Interviewer: Which surface of the target, a YCII-related domain-containing protein from Hyphomicrobiales, does this nanobody cover? Here are the two starting sequences, each numbered sequentially along its own chain.

Target: MKHYVCRLLGPRPTFPQDMTPQEAAIMQAHVAYCGELLRTGKALIFGPVADPAGVWGLGVLQLPDDADPQAIIVDDPVIKADAGFTYQVMPMLRAATKETC

Starting nanobody: DVQLVESGGGLVQAGGSLGLSCAASGTISDIKEMGWYRQAPGKQREMVATSLTEDILRYADSAKGRFTISRDNAKNTVYLQMNSLKPEDTAVYYCNYLEYDGSLAANAYWGQGTQVTVSS

Predicted structure:
């Protein structure tokens, strides 16, 4: 198993305070997609992070060694919508989880 | 179903001070961000200061060193102390309440706004 930190950035500094109805629908689909990843064990955790530089969405993926994390990213409704959201994906050098302790 | 009650706006001379407050009521989330935004005539609404948690605060560059945000979670109230006011600070100031649903999904609530006018 390999692990990846995914950092989701909104389209502008005033997001989500000024979220449009269209963006709200995209975010609902994104939350559902992340929920499926949690249920299938492909994601371990997701949630908004209170960063002084601005709130961003954390996701941690747990994938088989031969899996490509970009396949998960490109299928995310938040990316498919092409609405100005971006992901940074960083492999973890090591992960300690309750399953490995 | 969050209602916001703002107070503290008004007219002040340049170099003066004002304190704003905003109390949230209704169904209040434990996981919330509260803050202040402003909109001057002919400009877009902009962030002034937000309280992501009681201890994690964000300020716009224009507010740093002059404005202080604080909050009282027991009263669900956010405050903005504005010192060394300049005519450029003239705007309608809006209280914002944001409760996160997941990732970046959230529900946003806005106050009616309070006018701050800084005379030269």
């Amino acid at each position: 198993m390999k692990h990846y930190v995914c950092r989701l950035l909104g389209p502008r500094p005033t997001f989500p305070q000024d979220m449009t109805p269209q963006e709200a629908a995209i975010m609902q689909a994104h939350v559902a997609y992340c929920g499926e990843l949690l249920r299938t064990g492909k994601a371990l955790i997701f949630g908004p992070v209170a960063d002084p530089a601005g709130v961003w969405g954390l996701g941690v993926l747990q994938l088989p060694d031969d899996a490509d994390p970009q396949a998960i990213i490109v299928d995310d409704p938040v990316i498919k919508a092409d609405a100005g959201f971006t992901y940074q994906v960083m492999p973890m050098l090591r992960a300690a989880t309750k399953e490995t302790c | 179903d969050v209602q916001l009650v703002e107070s503290g706006g008004g007219l002040v001379q340049a170099g003066g001070s004002l304190g704003l407050s905003c109390a949230a009521s209704g169904t209040i989330s434990d996981i919330k961000e509260m803050g202040w935004y402003r909109q001057a005539p002919g400009k877009q609404r902009e962030m002034v200061a937000t309280s992501l948690t009681e201890d994690i605060l964000r300020y716009a560059d224009s507010a740093k060193g002059r404005f202080t945000i604080s909050r009282d979670n027991a009263k669900n109230t956010v405050y903005l102390q504005m010192n060394s006011l300049k005519p450029e600070d003239t705007a309608v100031y809006y209280c914002n309440y944001l409760e996160y649903d997941g990732s970046l999904a959230a529900n946003a609530y806005w106050g009616q706004g309070t006018q701050v006018t800084v005379s030269s």

Designer: It covers a mostly nonpolar patch with a few polar points. One side is the stretch from Pro13 to Met19, with Gln17 near its middle; another is the loop from Pro48 to Val55, rich in proline and alanine; Met27, Gln28 and Val31 on a helix complete it. In the starting design, the binder's Glu33 and Tyr37 hydrogen-bond to the target's Gln17, Arg58 reaches the Pro52 backbone, and the third binding loop, CDR3, supplies most of the nonpolar contact. Structures and outcomes here are all computed predictions, and no experiment has checked any of them.

Interviewer: Start in CDR3, with Ser103→His on the starting design. What happens?

Designer: Predicted affinity increases, so this becomes the best design so far. Ser103 makes one hydrogen bond, to the target's His30. His103 keeps it, adds hydrogen bonds to the backbone of Gly57 and Leu58, and lies against Leu8, Phe46 and Gly47. The likely reason is size: the larger, still polar ring reaches more of the target.

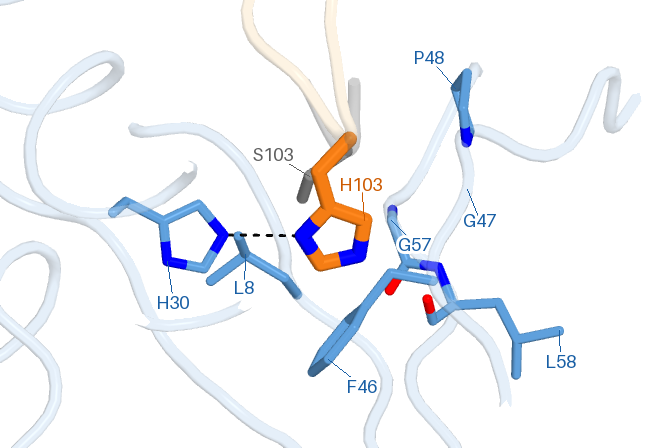
Ser103→His, with the old side chain gray, the new one orange and the target's His30, Gly57 and Leu58 among the residues in blue. Dashes in these pictures mark polar contacts in a single prediction; the text counts only contacts that most of the models share.

Interviewer: Next, three substitutions together: Glu33→Ala in CDR1, with His103→Ser and Ala105→Val in CDR3.

Designer: A large predicted loss, so the best design so far stands. Ala33 gives up the hydrogen bond to the target's Gln17, and Ser103 has no lasting contact. Val105 trades the target's Met27 for Gln28 and Val31. The whole binder also shifts, and Tyr37 loses its hydrogen bond to Gln17. The shared loss can't be pinned on any one substitution.

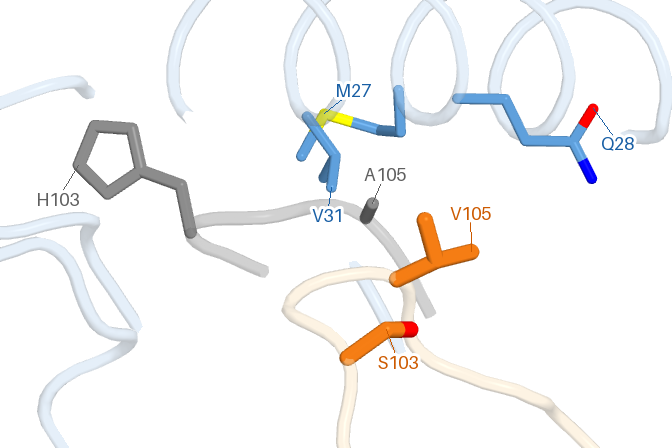
His103→Ser and Ala105→Val, near the target's Met27, Gln28 and Val31.

Interviewer: What about Glu33→Ile by itself?

Designer: By the model, this design is much less likely to bind, and it is dropped. Glu33 hydrogen-bonds to the target's Gln17; Ile33 can only rest against it. The pose moves again: Tyr37 loses its own hydrogen bond to Gln17, and Tyr100 leaves the target's Val55. Losing polar partners for Gln17 probably matters in this setting.

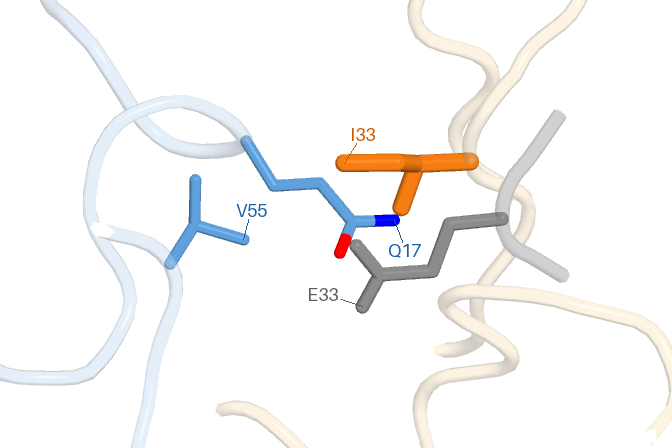
Glu33→Ile, beside the target's Gln17 and Val55.

Interviewer: Arg58→Met, in CDR2?

Designer: Predicted affinity decreases sharply, and the substitution isn't kept. Arg58 hydrogen-bonds to the backbone of the target's Pro52 and lies along Pro52 and Gly54. With Met58, the model no longer settles on a trustworthy placement, so there are no new contacts to interpret. Methionine is similarly long but uncharged and can't make that hydrogen bond, which may be the problem.

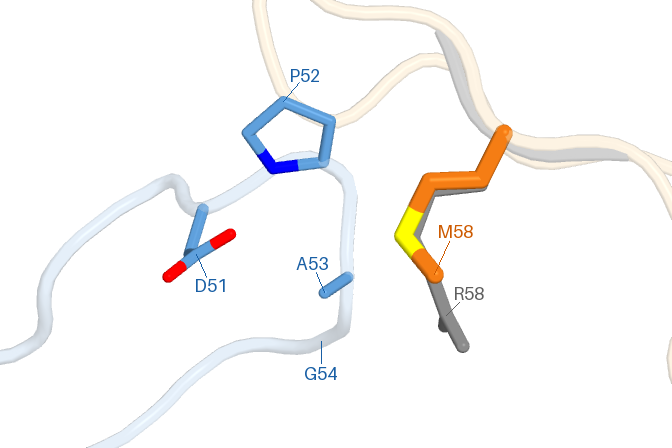
Arg58→Met, by the target's Pro52, Ala53 and Gly54.

Interviewer: Back to CDR3, for Ala106→Pro.

Designer: Much less likely to bind, by the model, so the best design so far is unchanged. Pro106 keeps Ala106's contact with the target's Pro16 and gains Met19. Elsewhere, though, Tyr100 loses Pro16 and Val55, and His103 loses Leu8. Proline is rigid, so it may disturb the rest of the loop.

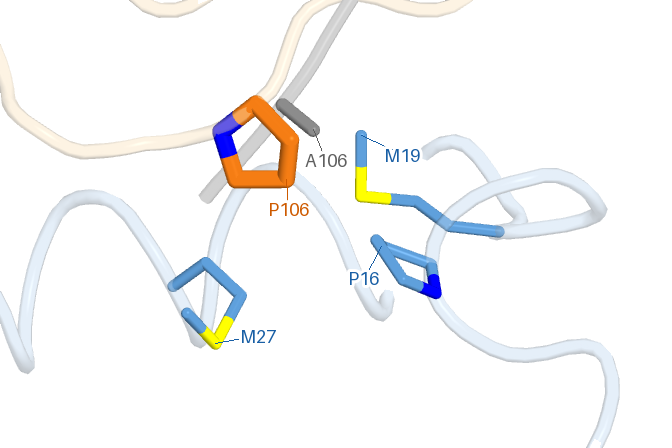
Ala106→Pro, near the target's Pro16, Met19 and Met27.

Interviewer: Now Glu33→Ile and Ala106→Pro in one design, along with Ala108→Ile.

Designer: Predicted affinity increases, and all three are carried forward. Ile33 rests against the target's Gln17, Pro106 against Pro16, and Ile108 moves from Gln17 to Met19. Tyr37 now hydrogen-bonds to Asp18 instead of Gln17, while Met47 gains Thr14. Two of these substitutions fail alone, so the gain belongs to the combination; Ile108 is untested by itself.

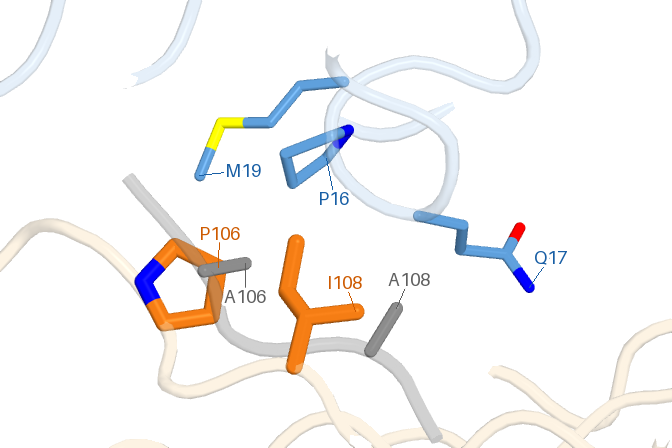
Ala106→Pro and Ala108→Ile, beside the target's Pro16, Gln17 and Met19.

Interviewer: Gly102→Arg, also in CDR3?

Designer: There is a predicted gain, and Arg102 stays in the new best design so far. Neither Gly102 nor Arg102 has a steady contact with the target. Nearby, Pro106 picks up the target's Met19 and Met27, and Ile56 picks up Ala50. Those changes accompany the gain, but the contacts don't show how Arg102 would cause them.

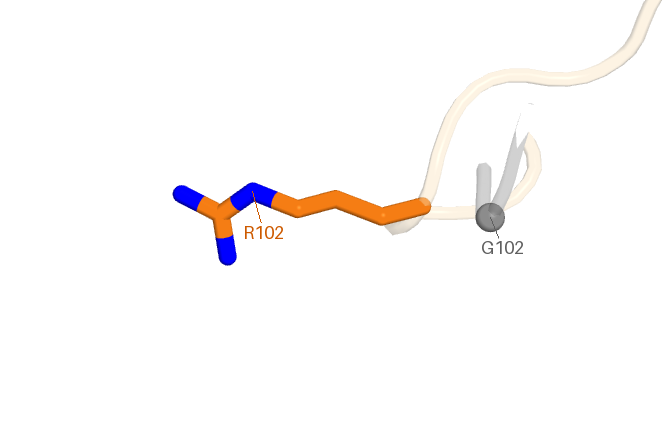
Gly102→Arg, with no target residue close enough to be drawn.

Interviewer: Another triple: Gly35→Lys in CDR1, with Asn96→Ala and Leu104→Tyr in CDR3.

Designer: Predicted affinity falls by a large margin, and none of the three is kept. Before the change, Asn96 hydrogen-bonds to the target's Gln17, including its backbone, Leu104 lies against Phe46, and Gly35 sits close to Gln17 with little contact. Afterwards the model has no reliable placement for the binder. The design can't say which substitution does the damage.

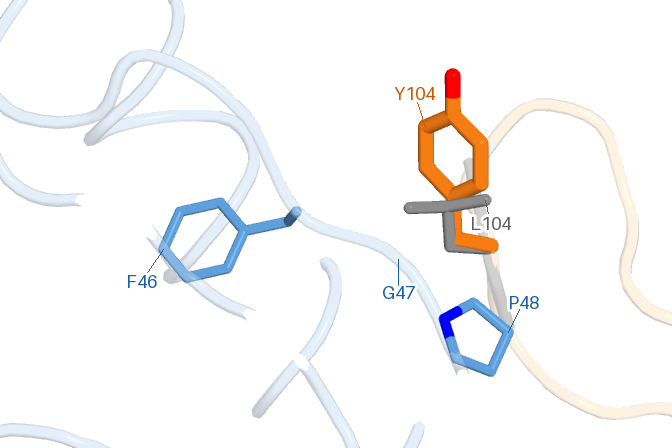
Leu104→Tyr, near the target's Phe46, Gly47 and Pro48.

Interviewer: Three more in CDR3: Leu98→Val, His103→Leu and Leu104→Gly.

Designer: This design is more likely to bind, by the model, and becomes the best design so far. Val98 keeps Leu98's contact with the target's Gln17 but leaves Pro16. Leu103 settles against Val31, which His103 only grazes by this stage, and Gly104 gives up Phe46. A nonpolar side chain beside Val31 is a sensible match, but the credit is shared.

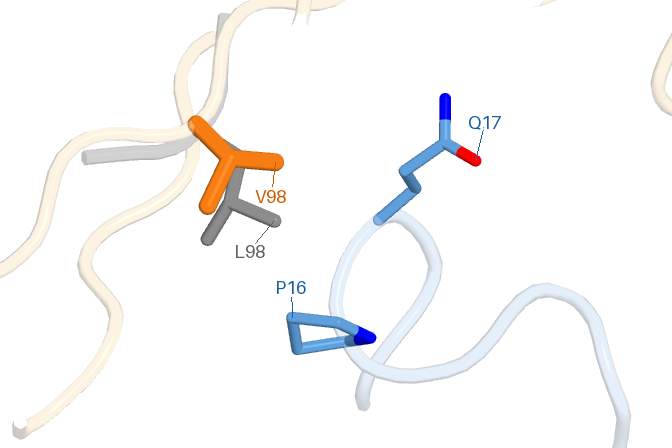
Leu98→Val, by the target's Pro16 and Gln17.

Interviewer: Ile33→Tyr, Thr53→Phe and Asn96→Trp, one in each binding loop?

Designer: A large predicted loss; the best design so far stays as it is. Tyr33 moves from the target's Gln17 to Pro16 and Val55, and Phe53 gains Ala50. Trp96 still touches Gln17 but loses Asn96's hydrogen bonds to it. Tyr37 also lets go of Asp18. The added aromatic surface doesn't make up for these losses, though the blame can't be divided.

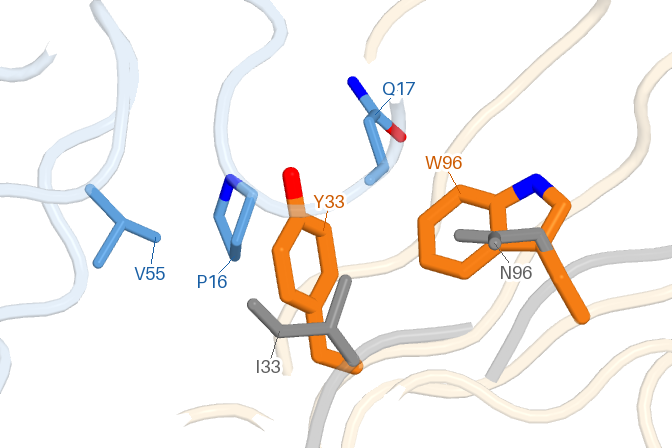
Ile33→Tyr and Asn96→Trp, near the target's Pro16, Gln17 and Val55.

Interviewer: Thr50→Trp, in CDR2?

Designer: Predicted affinity decreases strongly, and Thr50 remains. Thr50 both touches and hydrogen-bonds to the target's Gln17. Trp50 spreads over Pro13, Thr14 and Gln17 without that hydrogen bond. Meanwhile Met47 loses Thr14, and Arg58 swaps the Pro52 backbone for that of Ala53. Tryptophan's bulk probably pushes its neighbors out of place.

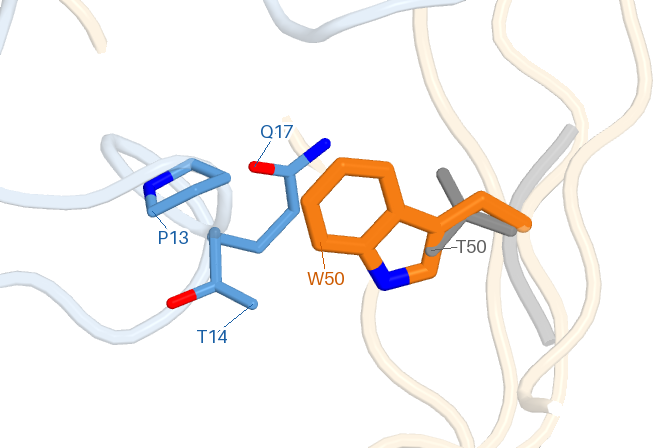
Thr50→Trp, beside the target's Pro13, Thr14 and Gln17.

Interviewer: And Gly35→Phe, in CDR1?

Designer: Much less likely to bind, by the model, so Gly35 is retained. Phe35 makes firmer contact with the target's Gln17 than Gly35 does. In exchange, Thr50 loses its hydrogen bond to Gln17, and Tyr37 loses Asp18 altogether. A large ring where there was no side chain probably crowds these polar contacts.

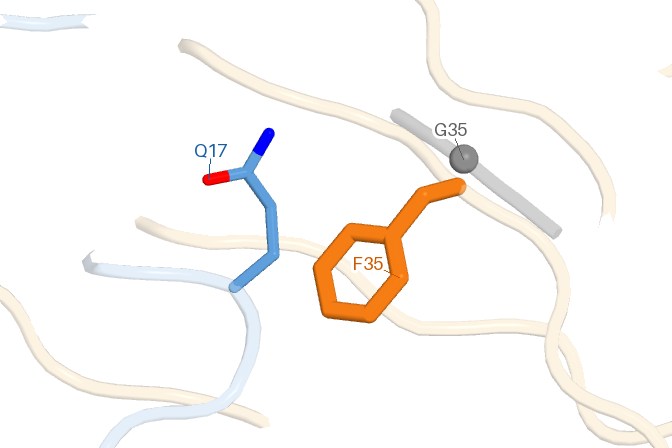
Gly35→Phe, by the target's Gln17.

Interviewer: Leu103→Pro, in CDR3?

Designer: A predicted loss, plain rather than large, and the substitution is not adopted. Leu103 lies against the target's Val31, while Pro103 only just reaches it. Proline's rigidity may also strain the loop, though the contacts don't show that directly.

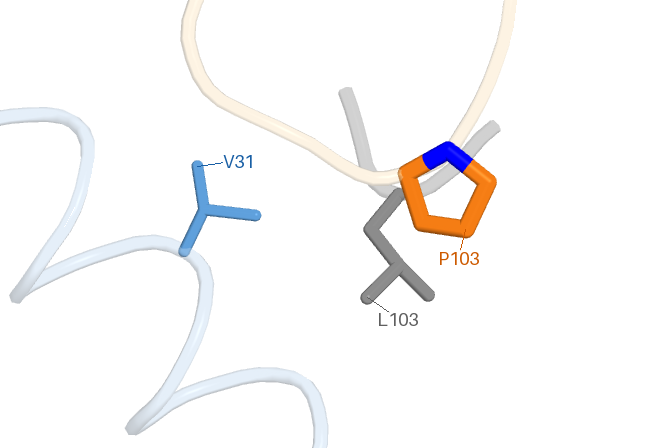
Leu103→Pro, near the target's Val31.

Interviewer: Arg58 again, this time Arg58→Tyr.

Designer: Predicted affinity decreases, and Arg58 stays. It rests against the target's Pro13 and Pro52 and hydrogen-bonds to the Pro52 backbone. Tyr58 hydrogen-bonds to Gln17 instead, and Asn96 loses one of its own hydrogen bonds to that residue. Tyrosine is polar but uncharged, and here it doesn't replace arginine's hold on the Pro52 loop.

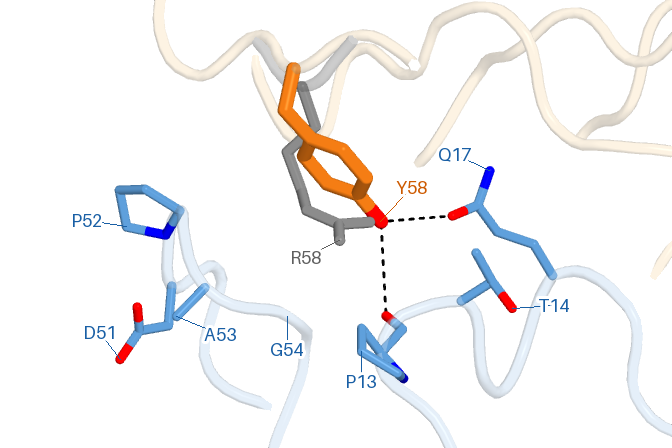
Arg58→Tyr, with the target's Pro13, Gln17 and Pro52 among the residues drawn.

Interviewer: Asn96→Gly, on its own?

Designer: The predicted loss is large, and Asn96 is kept. Gly96 has no side chain to hydrogen-bond to the target's Gln17 or its backbone, and no steady contact remains. Thr50 also loses Gln17, and Tyr37 its hydrogen bond to Asp18; Leu52's new contact with Val55 doesn't compensate. This isolates Asn96's side chain as important in the model.

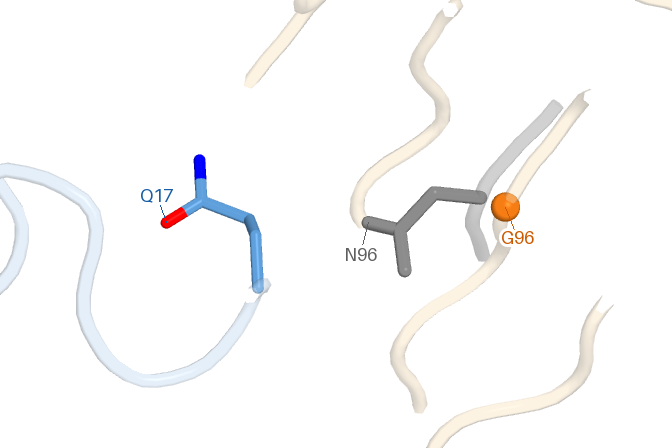
Asn96→Gly, beside the target's Gln17.

Interviewer: Leu103→Gln?

Designer: Predicted affinity is about unchanged, so the best design so far keeps Leu103. Gln103, polar and of similar length, has only slight contact with the target's Val31. Pro103 loses that contact too and fares worse, so the contact alone doesn't seem decisive.

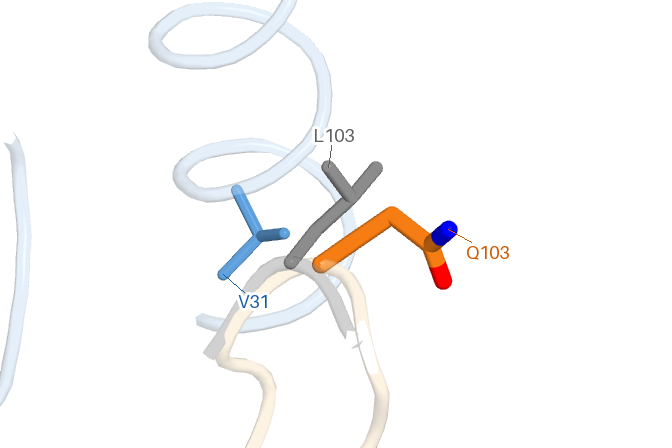
Leu103→Gln, by the target's Val31.

Interviewer: Tyr100→Ser, in the same loop?

Designer: By the model, the design is less likely to bind, and Tyr100 remains. Tyr100 lies against the target's Pro48; Ser100 has no steady contact. Serine is probably too small to fill the space that the aromatic ring covers.

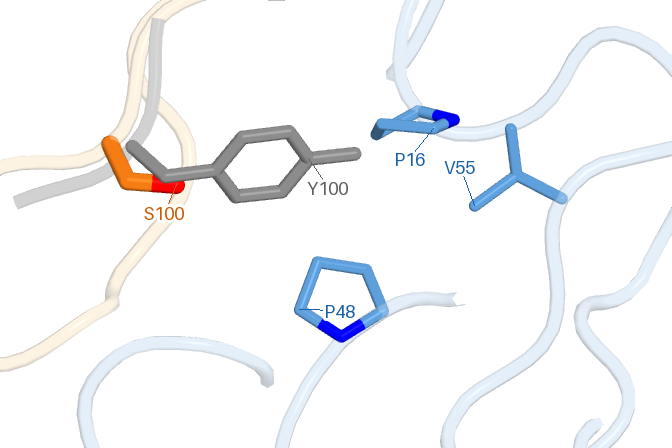
Tyr100→Ser, near the target's Pro16, Pro48 and Val55.

Interviewer: Val98→Thr?

Designer: Almost no predicted change, so Val98 is kept. Thr98 has only a light touch on the target's Pro16 and Gln17, where Val98 rests on Gln17. Tyr37 and Thr50 lose contact with Gln17, and Asn96 loses a hydrogen bond to it, while Ile108 gains Asp18. Threonine is close to valine in size, which may be why the swap is tolerated.

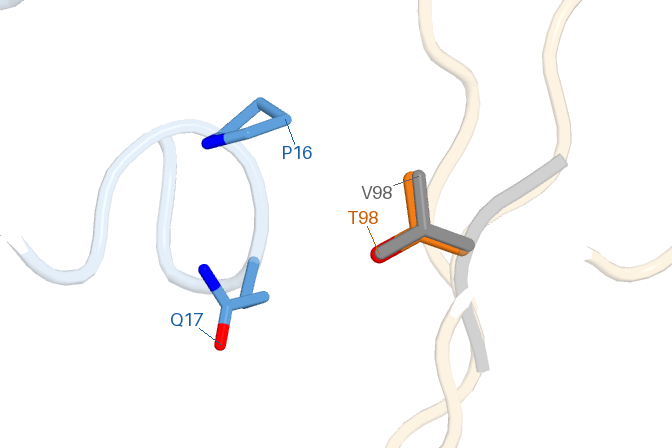
Val98→Thr, by the target's Pro16 and Gln17.

Interviewer: Which design finishes as the best overall?

Designer: The one created by Leu98→Val, His103→Leu and Leu104→Gly, which also carries Ile33, Arg102, Pro106 and Ile108. Its predicted affinity is far above that of the starting design.

Final nanobody: DVQLVESGGGLVQAGGSLGLSCAASGTISDIKIMGWYRQAPGKQREMVATSLTEDILRYADSAKGRFTISRDNAKNTVYLQMNSLKPEDTAVYYCNYVEYDRLGAPNIYWGQGTQVTVSS

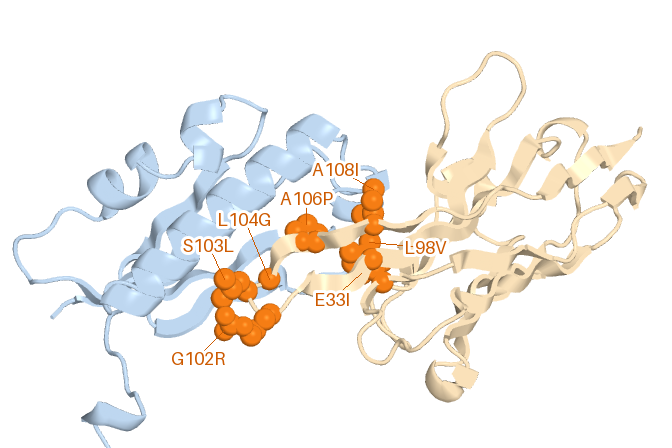
The whole final complex, with the target pale blue, the binder pale orange and the side chains that differ from the start as orange spheres.

Interviewer: So what does this target want from a binder?

Designer: The predictions favor polar anchors set among modest nonpolar contacts. On the binder, Asn96 serves the target's Gln17, and glycine there is costly. Arg58 holds the Pro52 loop, and neither methionine nor tyrosine replaces it. Thr50 suits its place beside Gln17, where tryptophan is too much, and position 35 favors glycine over phenylalanine. Position 100 favors an aromatic side chain against Pro48.

Ile33, Pro106 and Ile108 work as a set against Gln17, Pro16 and the methionines; Ile33 or Pro106 alone, in the earlier design, is predicted to hurt. Position 98 accepts valine or threonine, and position 103 accepts leucine or glutamine but not proline. Arg102 helps for reasons the contacts don't reveal. What to avoid, then, is giving up the polar partners of Gln17 and Pro52 for bulk, even when the bulk brings new contacts.